Engineer: The target is protein MOTHER of FT and TFL1-like isoform X1, from Diospyros lotus; the sequence used may be one domain of it.
Target sequence: MEERFSDSGTIRAEDSTMVTPSVTMEVFFGTECVTNGSNIKPSIAVNPPGITISGQHSELFTLVMTDPDAPNPSEPSMREWVHWIVTDIPGGKDLTQGNEVVSYGPLCPAIGIHRVVALLFKQQRPLGLLEGVPCRAYFSTRAFASAYNLGDPVAIVFFNTQKESGKRKRSDK
Starting binder, a 77-residue minibinder: GLSPDEIETGRLMTYGFFLLQAKGPLLKDEDEAFDEMMKMYEELEGKPSEEVRKMARKKFKKLYKKWKKKQAKKAAQ

Predicted structure:
């Protein structure tokens, strides 16, 4: 039995140097381009990010975005919290061309620093209309990928997010 | 909160949900579907406890019946 995904949620240099992705994925919140490990404030992620995907127009892709640290990275009892699933995305297009299976859920980290991981899979066939999950908690990307023979991700983007301090001057009076 | 067993059982039902959507029509009955779900889970996540297996059996029965009703409605359309 062989692991198909990064379980650690940490992308290390030695892991990434062994894989040359044939597909690039770029993630934007407004004008901010996400780089791996960057910090994204929930307030700039109220709406879905823009995502562009390279690849051939005849190829189809699936995006899965999850938070493995929900609700609390010290006790992630809702792991994985699924934020977004879009299937049947043509290569060389943006996500608006795909089928939204799980609608975008904005970031709402209550405690601690959460990783949010966007995984892109190359499909072997069109998936068609799928039912969304009954609950965003307890999602398993491995189960989803295994059920539809998606293989390993062809692109990974991750970022960190945490509750914004909402830094108002507290009355110390 | 949910106990660790309840959380794991919830994850197992996610496996069942996707298995039925993707492969349900190819499976003979509830018992085969349950066995296939457990096999998929064990290969990817490891073997659950007997208590979790027992909880999963009860919940999967409901999930499978709901899925079968949906399939019957779909065929009637």
């Amino acid at each position: 039995m062989e692991e198909r995904f990064s379980d650690s949620g940490t992308i290390r240099a030695e892991d990434s140097t062994m894989v040359t992705p044939s597909v690039t994925m770029e993630v934007f919140f407004g004008t901010e381009c996400v780089t791996n490990g960057s910090n994204i404030k929930p307030s700039i992620a109220v709406n879905p990010p823009g995502i562009t995907i390279s690849g051939q127009h005849s190829e189809l892709f699936t995006l899965v975005m999850t938070d493995p640290d929900a609700p609390n990275p010290s006790e992630p009892s809702m792991r994985e919290w699924v934020h977004w699933i879009v299937t049947d995305i043509p290569g060389g297009k943006d996500l608006t061309q795909g089928n939204e299976v799980v609608s975008y859920g904005p970031l709402c980290p209550a405690i601690g620093i959460h990783r949010v991981v966007a995984l892109l899979f190359k499909q072997q066939r069109p998936l068609g209309l799928l039912e969304g999950v009954p609950c965003r908690a307890y999602f398993s990307t491995r189960a989803f990928a295994s059920a539809y023979n998606l293989g390993d991700p062809v692109a990974i983007v991750f970022f960190n997010t945490q509750k914004e301090s909402g830094k108002r001057k507290r009355s110390d009076k | 909160g949910l106990s660790p067993d309840e959380i794991e059982t919830g994850r197992l039902m996610t496996y069942g949900f996707f298995l039925l959507q993707a492969k349900g029509p190819l499976l003979k009955d509830e018992d085969e579907a349950f066995d296939e779900m457990m096999k998929m889970y064990e290969e990817l996540e490891g073997k659950p406890s007997e208590e979790v297996r027992k909880m999963a059996r009860k919940k999967f029965k409901k999930l499978y019946k709901k899925w079968k009703k949906k399939q019957a409605k779909k065929a009637a359309q």
Everything said here about binding, structures and outcomes alike, rests on computer prediction, not on measurement.

Engineer: The first design makes three substitutions in the binder's first helix: Arg11 to Ile, Thr14 to Ile and Phe17 to Asn. In the starting design, Arg11 hydrogen-bonds to the backbone of the target's Arg79 and lies against its Tyr138. Thr14 hydrogen-bonds to the backbone of Tyr138 and touches Phe139, while Phe17 covers Glu131, Gly132, Val133 and Pro134. Is this variant a gain or a loss for binding?

Analyst: Seemingly a loss, and a large one by prediction, so the starting design stays the best so far. The model settles on no reliable placement, so no new contacts can be read. One plausible factor is polar Asn17 replacing an aromatic ring beside nonpolar Val133 and Pro134, but the three changes can't be separated.

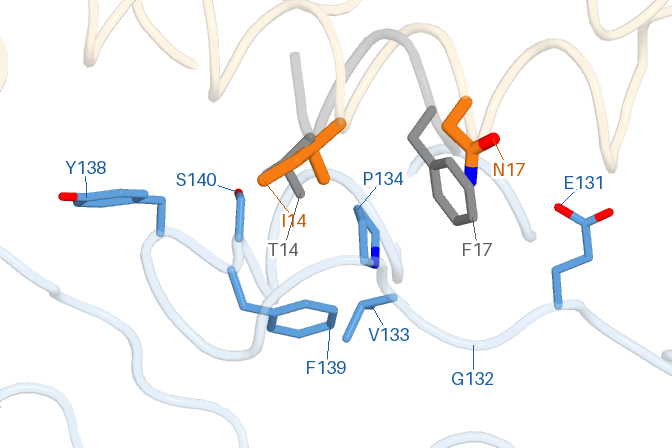
Close-up of Thr14 to Ile and Phe17 to Asn, with old side chains gray, new ones orange and target residues, including Val133, Pro134, Tyr138 and Phe139, blue. Throughout, dashed lines are the polar contacts of just the one model drawn; the discussion ignores those that don't recur across predictions.

Engineer: Next, Ile7 to Tyr, Phe18 to Trp and Gln21 to Asp, all in helix 1. How would you classify the effect on interface affinity: enhancing, neutral or detrimental?

Analyst: Ile7 sits against the target's Ser77 and Tyr138. Phe18 fills a patch of Val133, Phe139, Ala143 and Phe144. Gln21 lies along Leu130 and Glu131, with hydrogen bonds to the Glu131 backbone and to Tyr148. The predicted effect is strongly detrimental, and the starting design is kept. Again the modelled placement is too uncertain to show new contacts. Asp21 would bring negative charge near Glu131, which may contribute, though the blame can't be assigned.

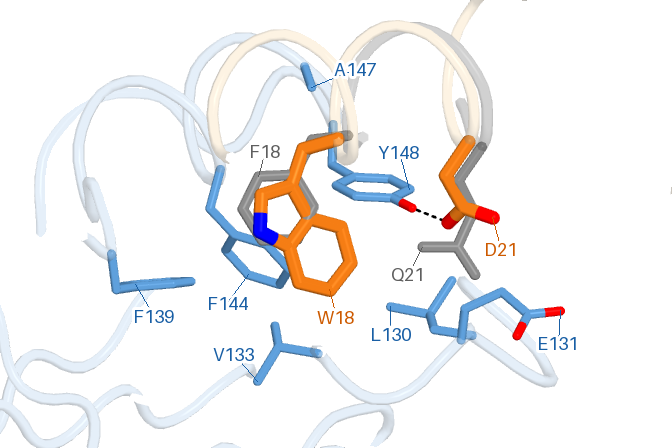
Close-up of Phe18 to Trp and Gln21 to Asp, with the target's Glu131, Val133, Phe139, Phe144 and Tyr148 among the residues drawn.

Engineer: The third design combines Ile7 to Thr, Arg11 to Lys and Phe17 to Met. The old residues are those already described: Ile7 on Ser77 and Tyr138, Arg11 bonded to the Arg79 backbone, Phe17 across Glu131 to Pro134. Briefly, what happens to binding?

Analyst: The prediction is that it is impaired, plainly but not drastically; the starting design remains the best so far. Thr7 keeps Tyr138 but loses Ser77. Lys11 only grazes Tyr138 and Ser140, without Arg11's hydrogen bond. Met17 keeps Gly132, Val133 and Pro134 but not Glu131. Elsewhere, Leu44 gains Ala143, while Thr14 and Gln21 lose their hydrogen bonds to Tyr138 and Tyr148. The overall thinning of contacts probably matters, with no single culprit shown.

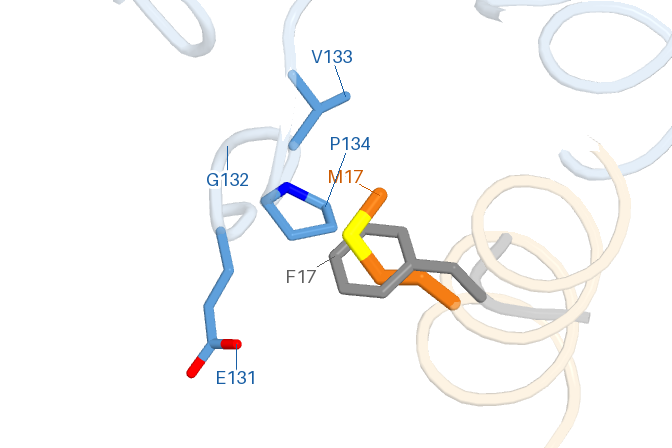
Close-up of Phe17 to Met, with the target's Glu131, Gly132, Val133 and Pro134.

Engineer: Now a single substitution, Gly10 to Ala. Gly10, in helix 1, only skims Tyr138. Would this variant bind the target less well than the best design so far?

Analyst: No, it is predicted to bind better, and it becomes the best design so far. Ala10 now rests firmly against Tyr138. The likely reason is that its methyl group adds a little nonpolar surface beside the tyrosine's ring.

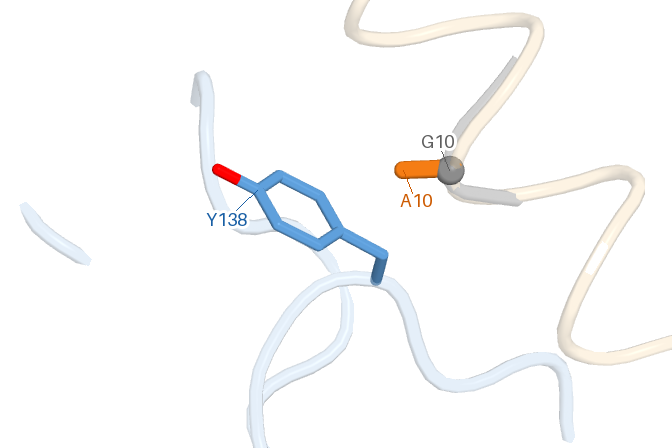
Close-up of Gly10 to Ala beside the target's Tyr138.

Engineer: With Ala10 in place, the next design changes Ile7 to Met. Ile7 touches Ser77 and Tyr138. Should this be considered a downgrade from the best design so far?

Analyst: Yes, a downgrade by prediction, of plain size, so Ile7 stays. Met7 reaches the same two residues, Ser77 and Tyr138, so the contacts don't explain the result.

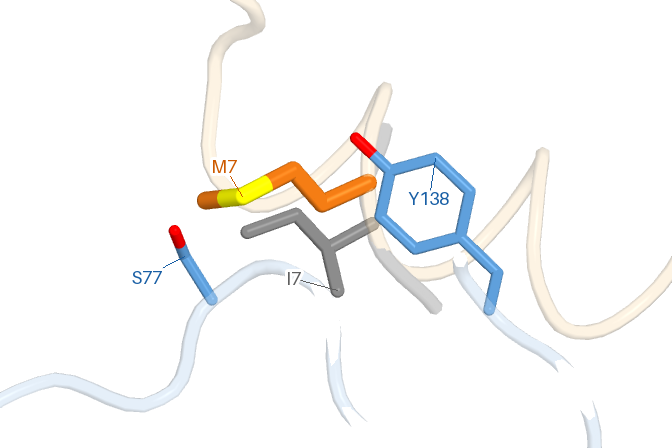
Close-up of Ile7 to Met, with the target's Ser77 and Tyr138.

Engineer: The next design carries Arg11 to Glu, Phe17 to Met and Ala22 to Arg. Arg11 and Phe17 hold the places described before; Ala22, near the end of helix 1, sits against Ala147 and Tyr148 on a target helix. Does the trio compromise recognition of the target?

Analyst: Yes, recognition is predicted to be badly compromised, and the Ala10 design is retained. No dependable placement emerges, so the new contacts are unknown. A large, charged Arg22 may suit the small space by Ala147 poorly, but that can't be isolated here.

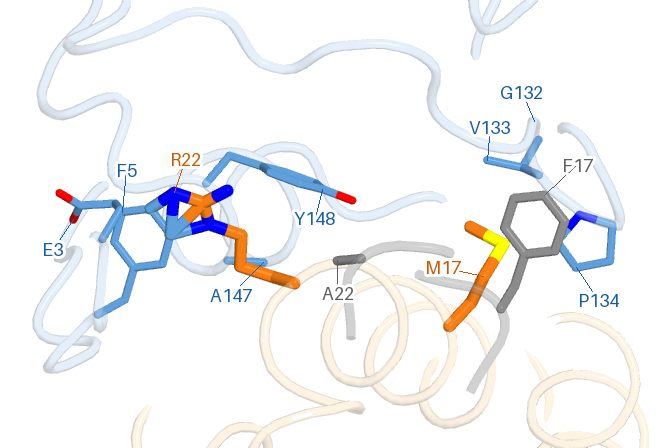
Close-up of Phe17 to Met and Ala22 to Arg, with the target's Val133, Pro134, Ala147 and Tyr148 among the residues drawn.

Engineer: Consider Ala10 to Trp, Gln21 to Leu and Ala22 to Met together. Ala10 touches Tyr138, Gln21 lies on Leu130 and Glu131 with a hydrogen bond to the Glu131 backbone, and Ala22 meets Ala147 and Tyr148. Gain or loss?

Analyst: Seemingly a loss, and the predicted drop is large; the best design so far is unchanged. Trp10 still covers Tyr138, but Leu21 merely brushes Glu131 and Tyr148, and Met22 keeps Ala147 while losing Tyr148. Phe18 picks up Ala147. Losing Gln21's polar link may contribute, but the three effects are entangled.

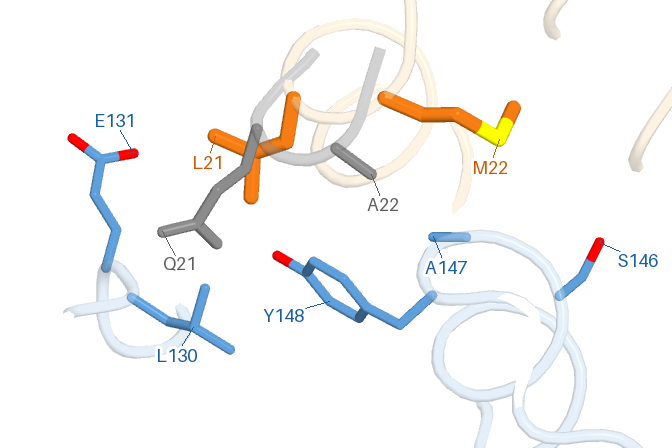
Close-up of Gln21 to Leu and Ala22 to Met, with the target's Leu130, Glu131, Ser146, Ala147 and Tyr148.

Engineer: Here is position 22 alone: Ala22 to Leu. The alanine contacts Ala147 and Tyr148. Is the effect enhancing, neutral or detrimental?

Analyst: Detrimental, by a large predicted margin, so Ala22 stays. Leu22 keeps Ala147 but loses Tyr148. The bulkier side chain probably fits this spot less well than alanine.

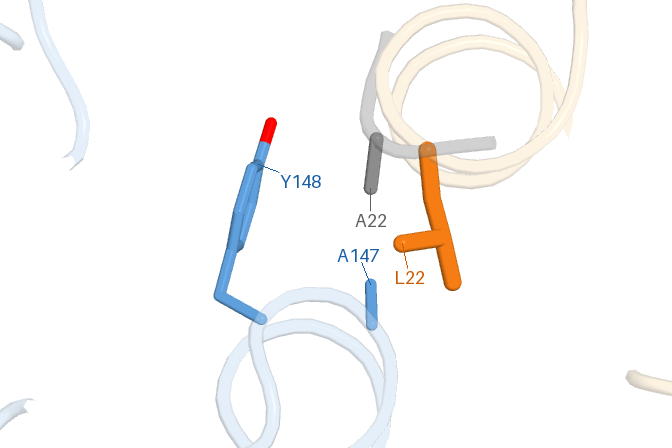
Close-up of Ala22 to Leu, with the target's Ala147 and Tyr148.

Engineer: The next design changes Arg11 to Asn, Tyr15 to Asp and Lys23 to Met, all in helix 1. Arg11 bonds to the Arg79 backbone and touches Tyr138, Tyr15 lies on Ser140 and Ala143, and Lys23 is only marginally near Ser146 and Ala147. Briefly, what of binding?

Analyst: It is predicted to be severely impaired, and the Ala10 design stands. Asn11 retains Tyr138 but not the hydrogen bond, Asp15 keeps only Ala143, and Met23 has no lasting contact. Replacing Tyr15's broad aromatic ring with a small charged group is a plausible part of the loss, though not a proven one.

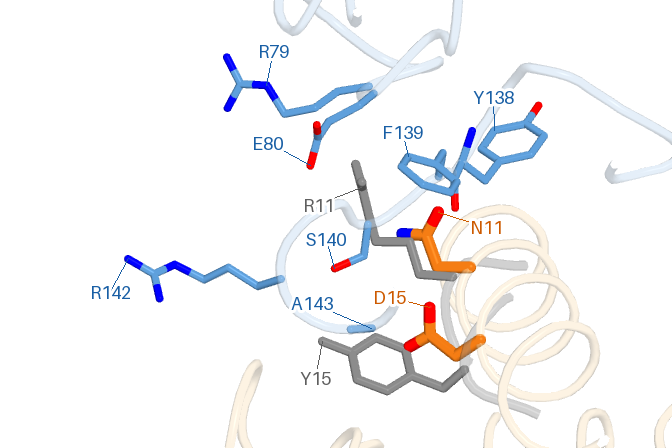
Close-up of Arg11 to Asn and Tyr15 to Asp, with the target's Arg79, Tyr138, Ser140 and Ala143 among the residues drawn.

Engineer: Next is Thr14 to Met alone. Thr14 hydrogen-bonds to the backbone of Tyr138. Would the variant bind less well than the best design so far?

Analyst: No, better, according to the prediction; Met14 joins Ala10 in the new best design so far. The hydrogen bond goes, but Met14 spreads over Val133, Pro134 and Phe139. Its longer nonpolar side chain likely repays the lost polar contact by covering more of this greasy loop surface.

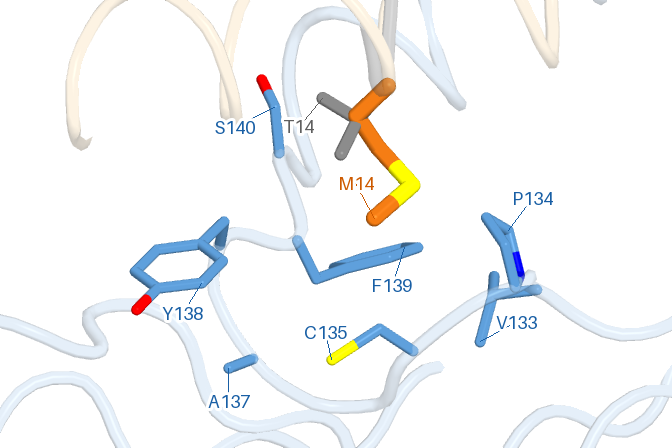
Close-up of Thr14 to Met, with the target's Val133, Pro134, Tyr138 and Phe139 among the residues drawn.

Engineer: On that background, take Phe18 to Ile, Gln21 to Met and Lys70 to Gln. Phe18 touches Val133, Phe139, Ala143 and Phe144. Gln21 lies on Leu130 and Glu131, bonding to the Glu131 backbone and Tyr148. Lys70, in helix 3, forms a salt bridge with Glu131. Is this a downgrade?

Analyst: No, an upgrade by prediction, and all three substitutions are carried forward. Ile18 keeps Phe139, Ala143 and Phe144 but drops Val133; Met21 keeps only Glu131; Gln70 hardly reaches Glu131. Meanwhile Lys74 forms a salt bridge with Glu131, Met14 adds Tyr138, and Leu2 loses Tyr138. Lys74 may compensate for the lost Lys70 charge, but the source of the gain isn't isolated.

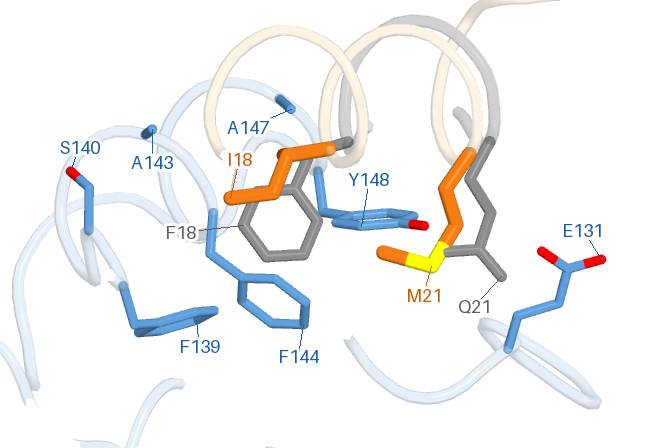
Close-up of Phe18 to Ile and Gln21 to Met, with the target's Glu131, Phe139, Ala143, Phe144 and Tyr148 among the residues drawn.

Engineer: Now Gln70 back to Lys, with the other substitutions kept. Gln70 has only slight contact with Glu131. Does this compromise recognition?

Analyst: No, predicted recognition is essentially unaffected, and Gln70 is kept. Lys70 regains its salt bridge with Glu131, but Lys74 loses its own. One positive charge appears simply to replace another.

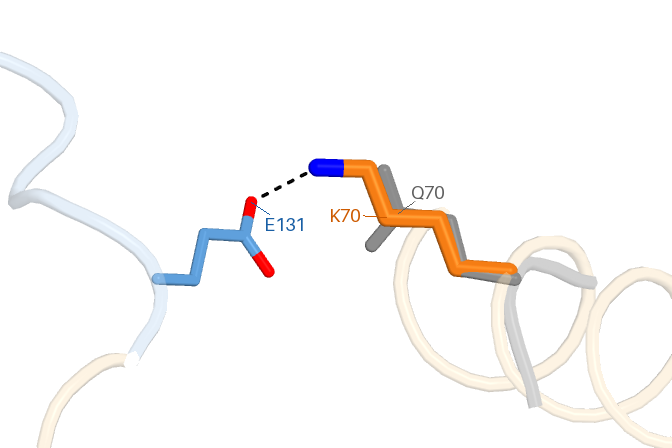
Close-up of Gln70 to Lys, with the target's Glu131.

Engineer: What about Glu51 to Lys, in helix 3? Glu51 has no steady contact with the target. Gain or loss?

Analyst: Seemingly neither; the prediction is a wash, and the best design so far is unchanged. Lys51 makes no steady contact either, so even a reversed charge probably has little to act on here.

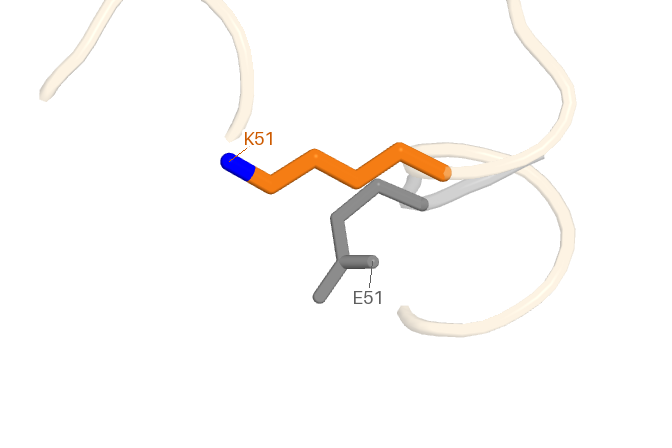
Close-up of Glu51 to Lys, where no target residue is close enough to be drawn.

Engineer: Position 70 again, this time Gln70 to His, starting from that same slight contact with Glu131. Enhancing, neutral or detrimental?

Analyst: Neutral, as modelled, so Gln70 remains. His70 does gain a hydrogen bond and closer contact with Glu131. That may add little because Lys74 already serves this acidic residue.

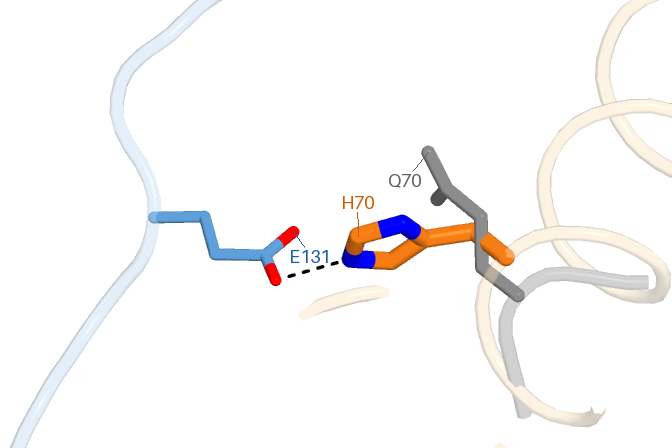
Close-up of Gln70 to His, with the target's Glu131.

Engineer: Next, Ala10 to Arg. Ala10 rests against Tyr138. Briefly, the effect on binding?

Analyst: No real effect is predicted, and Ala10 is kept. Arg10 also lies against Tyr138; Met14 gains Cys135 while Met21 loses Glu131. These small shifts may roughly cancel.

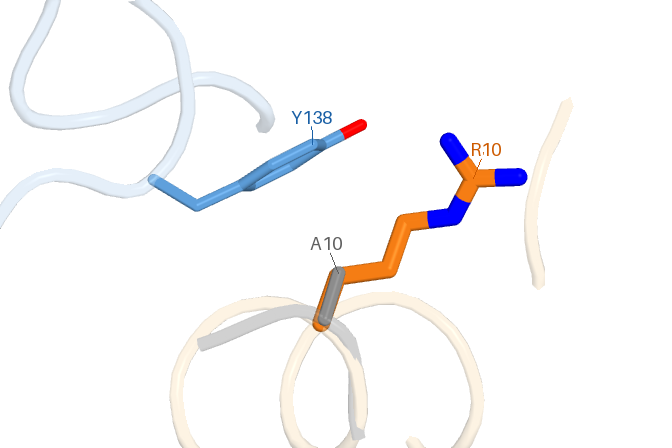
Close-up of Ala10 to Arg, with the target's Tyr138.

Engineer: And Glu50 to Asp, in helix 3, where Glu50 has no steady target contact? Would it bind less well than the best design so far?

Analyst: No, about as well, by prediction, and Glu50 stays. Asp50 has no steady contact either, and the charge is the same, so little change would be expected.

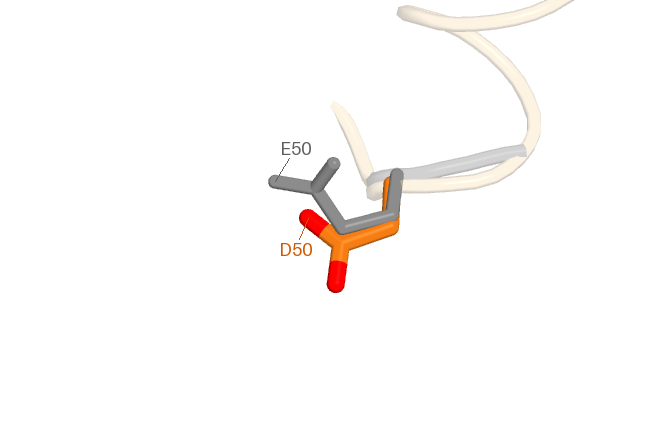
Close-up of Glu50 to Asp, where no target residue is close enough to be drawn.

Engineer: Which design is the overall best, then?

Analyst: The one combining Gly10 to Ala, Thr14 to Met, Phe18 to Ile, Gln21 to Met and Lys70 to Gln. Its predicted improvement over the starting design is large.
Final binder: GLSPDEIETARLMMYGFILLMAKGPLLKDEDEAFDEMMKMYEELEGKPSEEVRKMARKKFKKLYKKWKKQQAKKAAQ

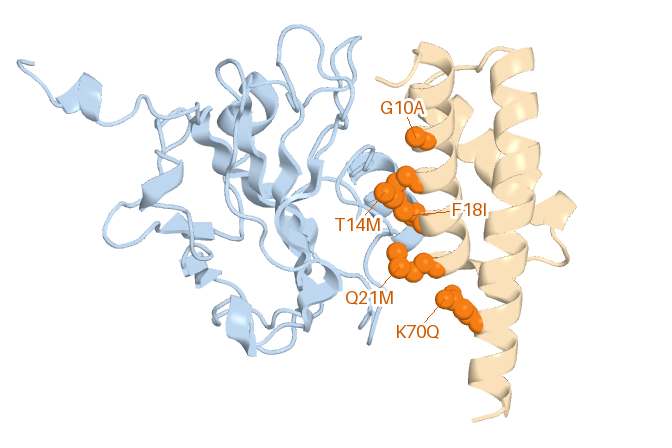
The whole final complex, with the target pale blue, the binder pale orange and the side chains that differ from the start shown as orange spheres.

Engineer: What does this target want from a binder?

Analyst: The predictions favor a mostly nonpolar first helix laid along the target's loop from Glu131 to Ser140 and its helix from Arg142 to Tyr148. Position 7 favors Ile over Met, even though both touch the same residues. Position 10 needs at least a small side chain against Tyr138: Ala beats Gly, and Arg does about as well as Ala. Position 14 favors long, nonpolar Met over Thr.

Position 22 calls for small Ala beside Ala147 and Tyr148. Leu alone is much worse, and Met and Arg appear only in losing combinations.

Other lessons are less certain because changes came together. Keeping Arg11, Tyr15 and Phe17 is the cautious choice, since every design that alters them is predicted to do worse. Ile18 and Met21 belong to a winning trio, but their separate merits are unknown; Trp18, Asp21 and Leu21 occur only in losing groups.

Near Glu131, a positive charge from helix 3 looks useful, but one seems enough: with Lys74 available, Gln, His and Lys at position 70 come out alike. Positions 50 and 51 don't touch the target, and the changes tried there make no predicted difference. The things to avoid are bulk at position 22 and, more tentatively, polar or acidic replacements along the buried face of helix 1.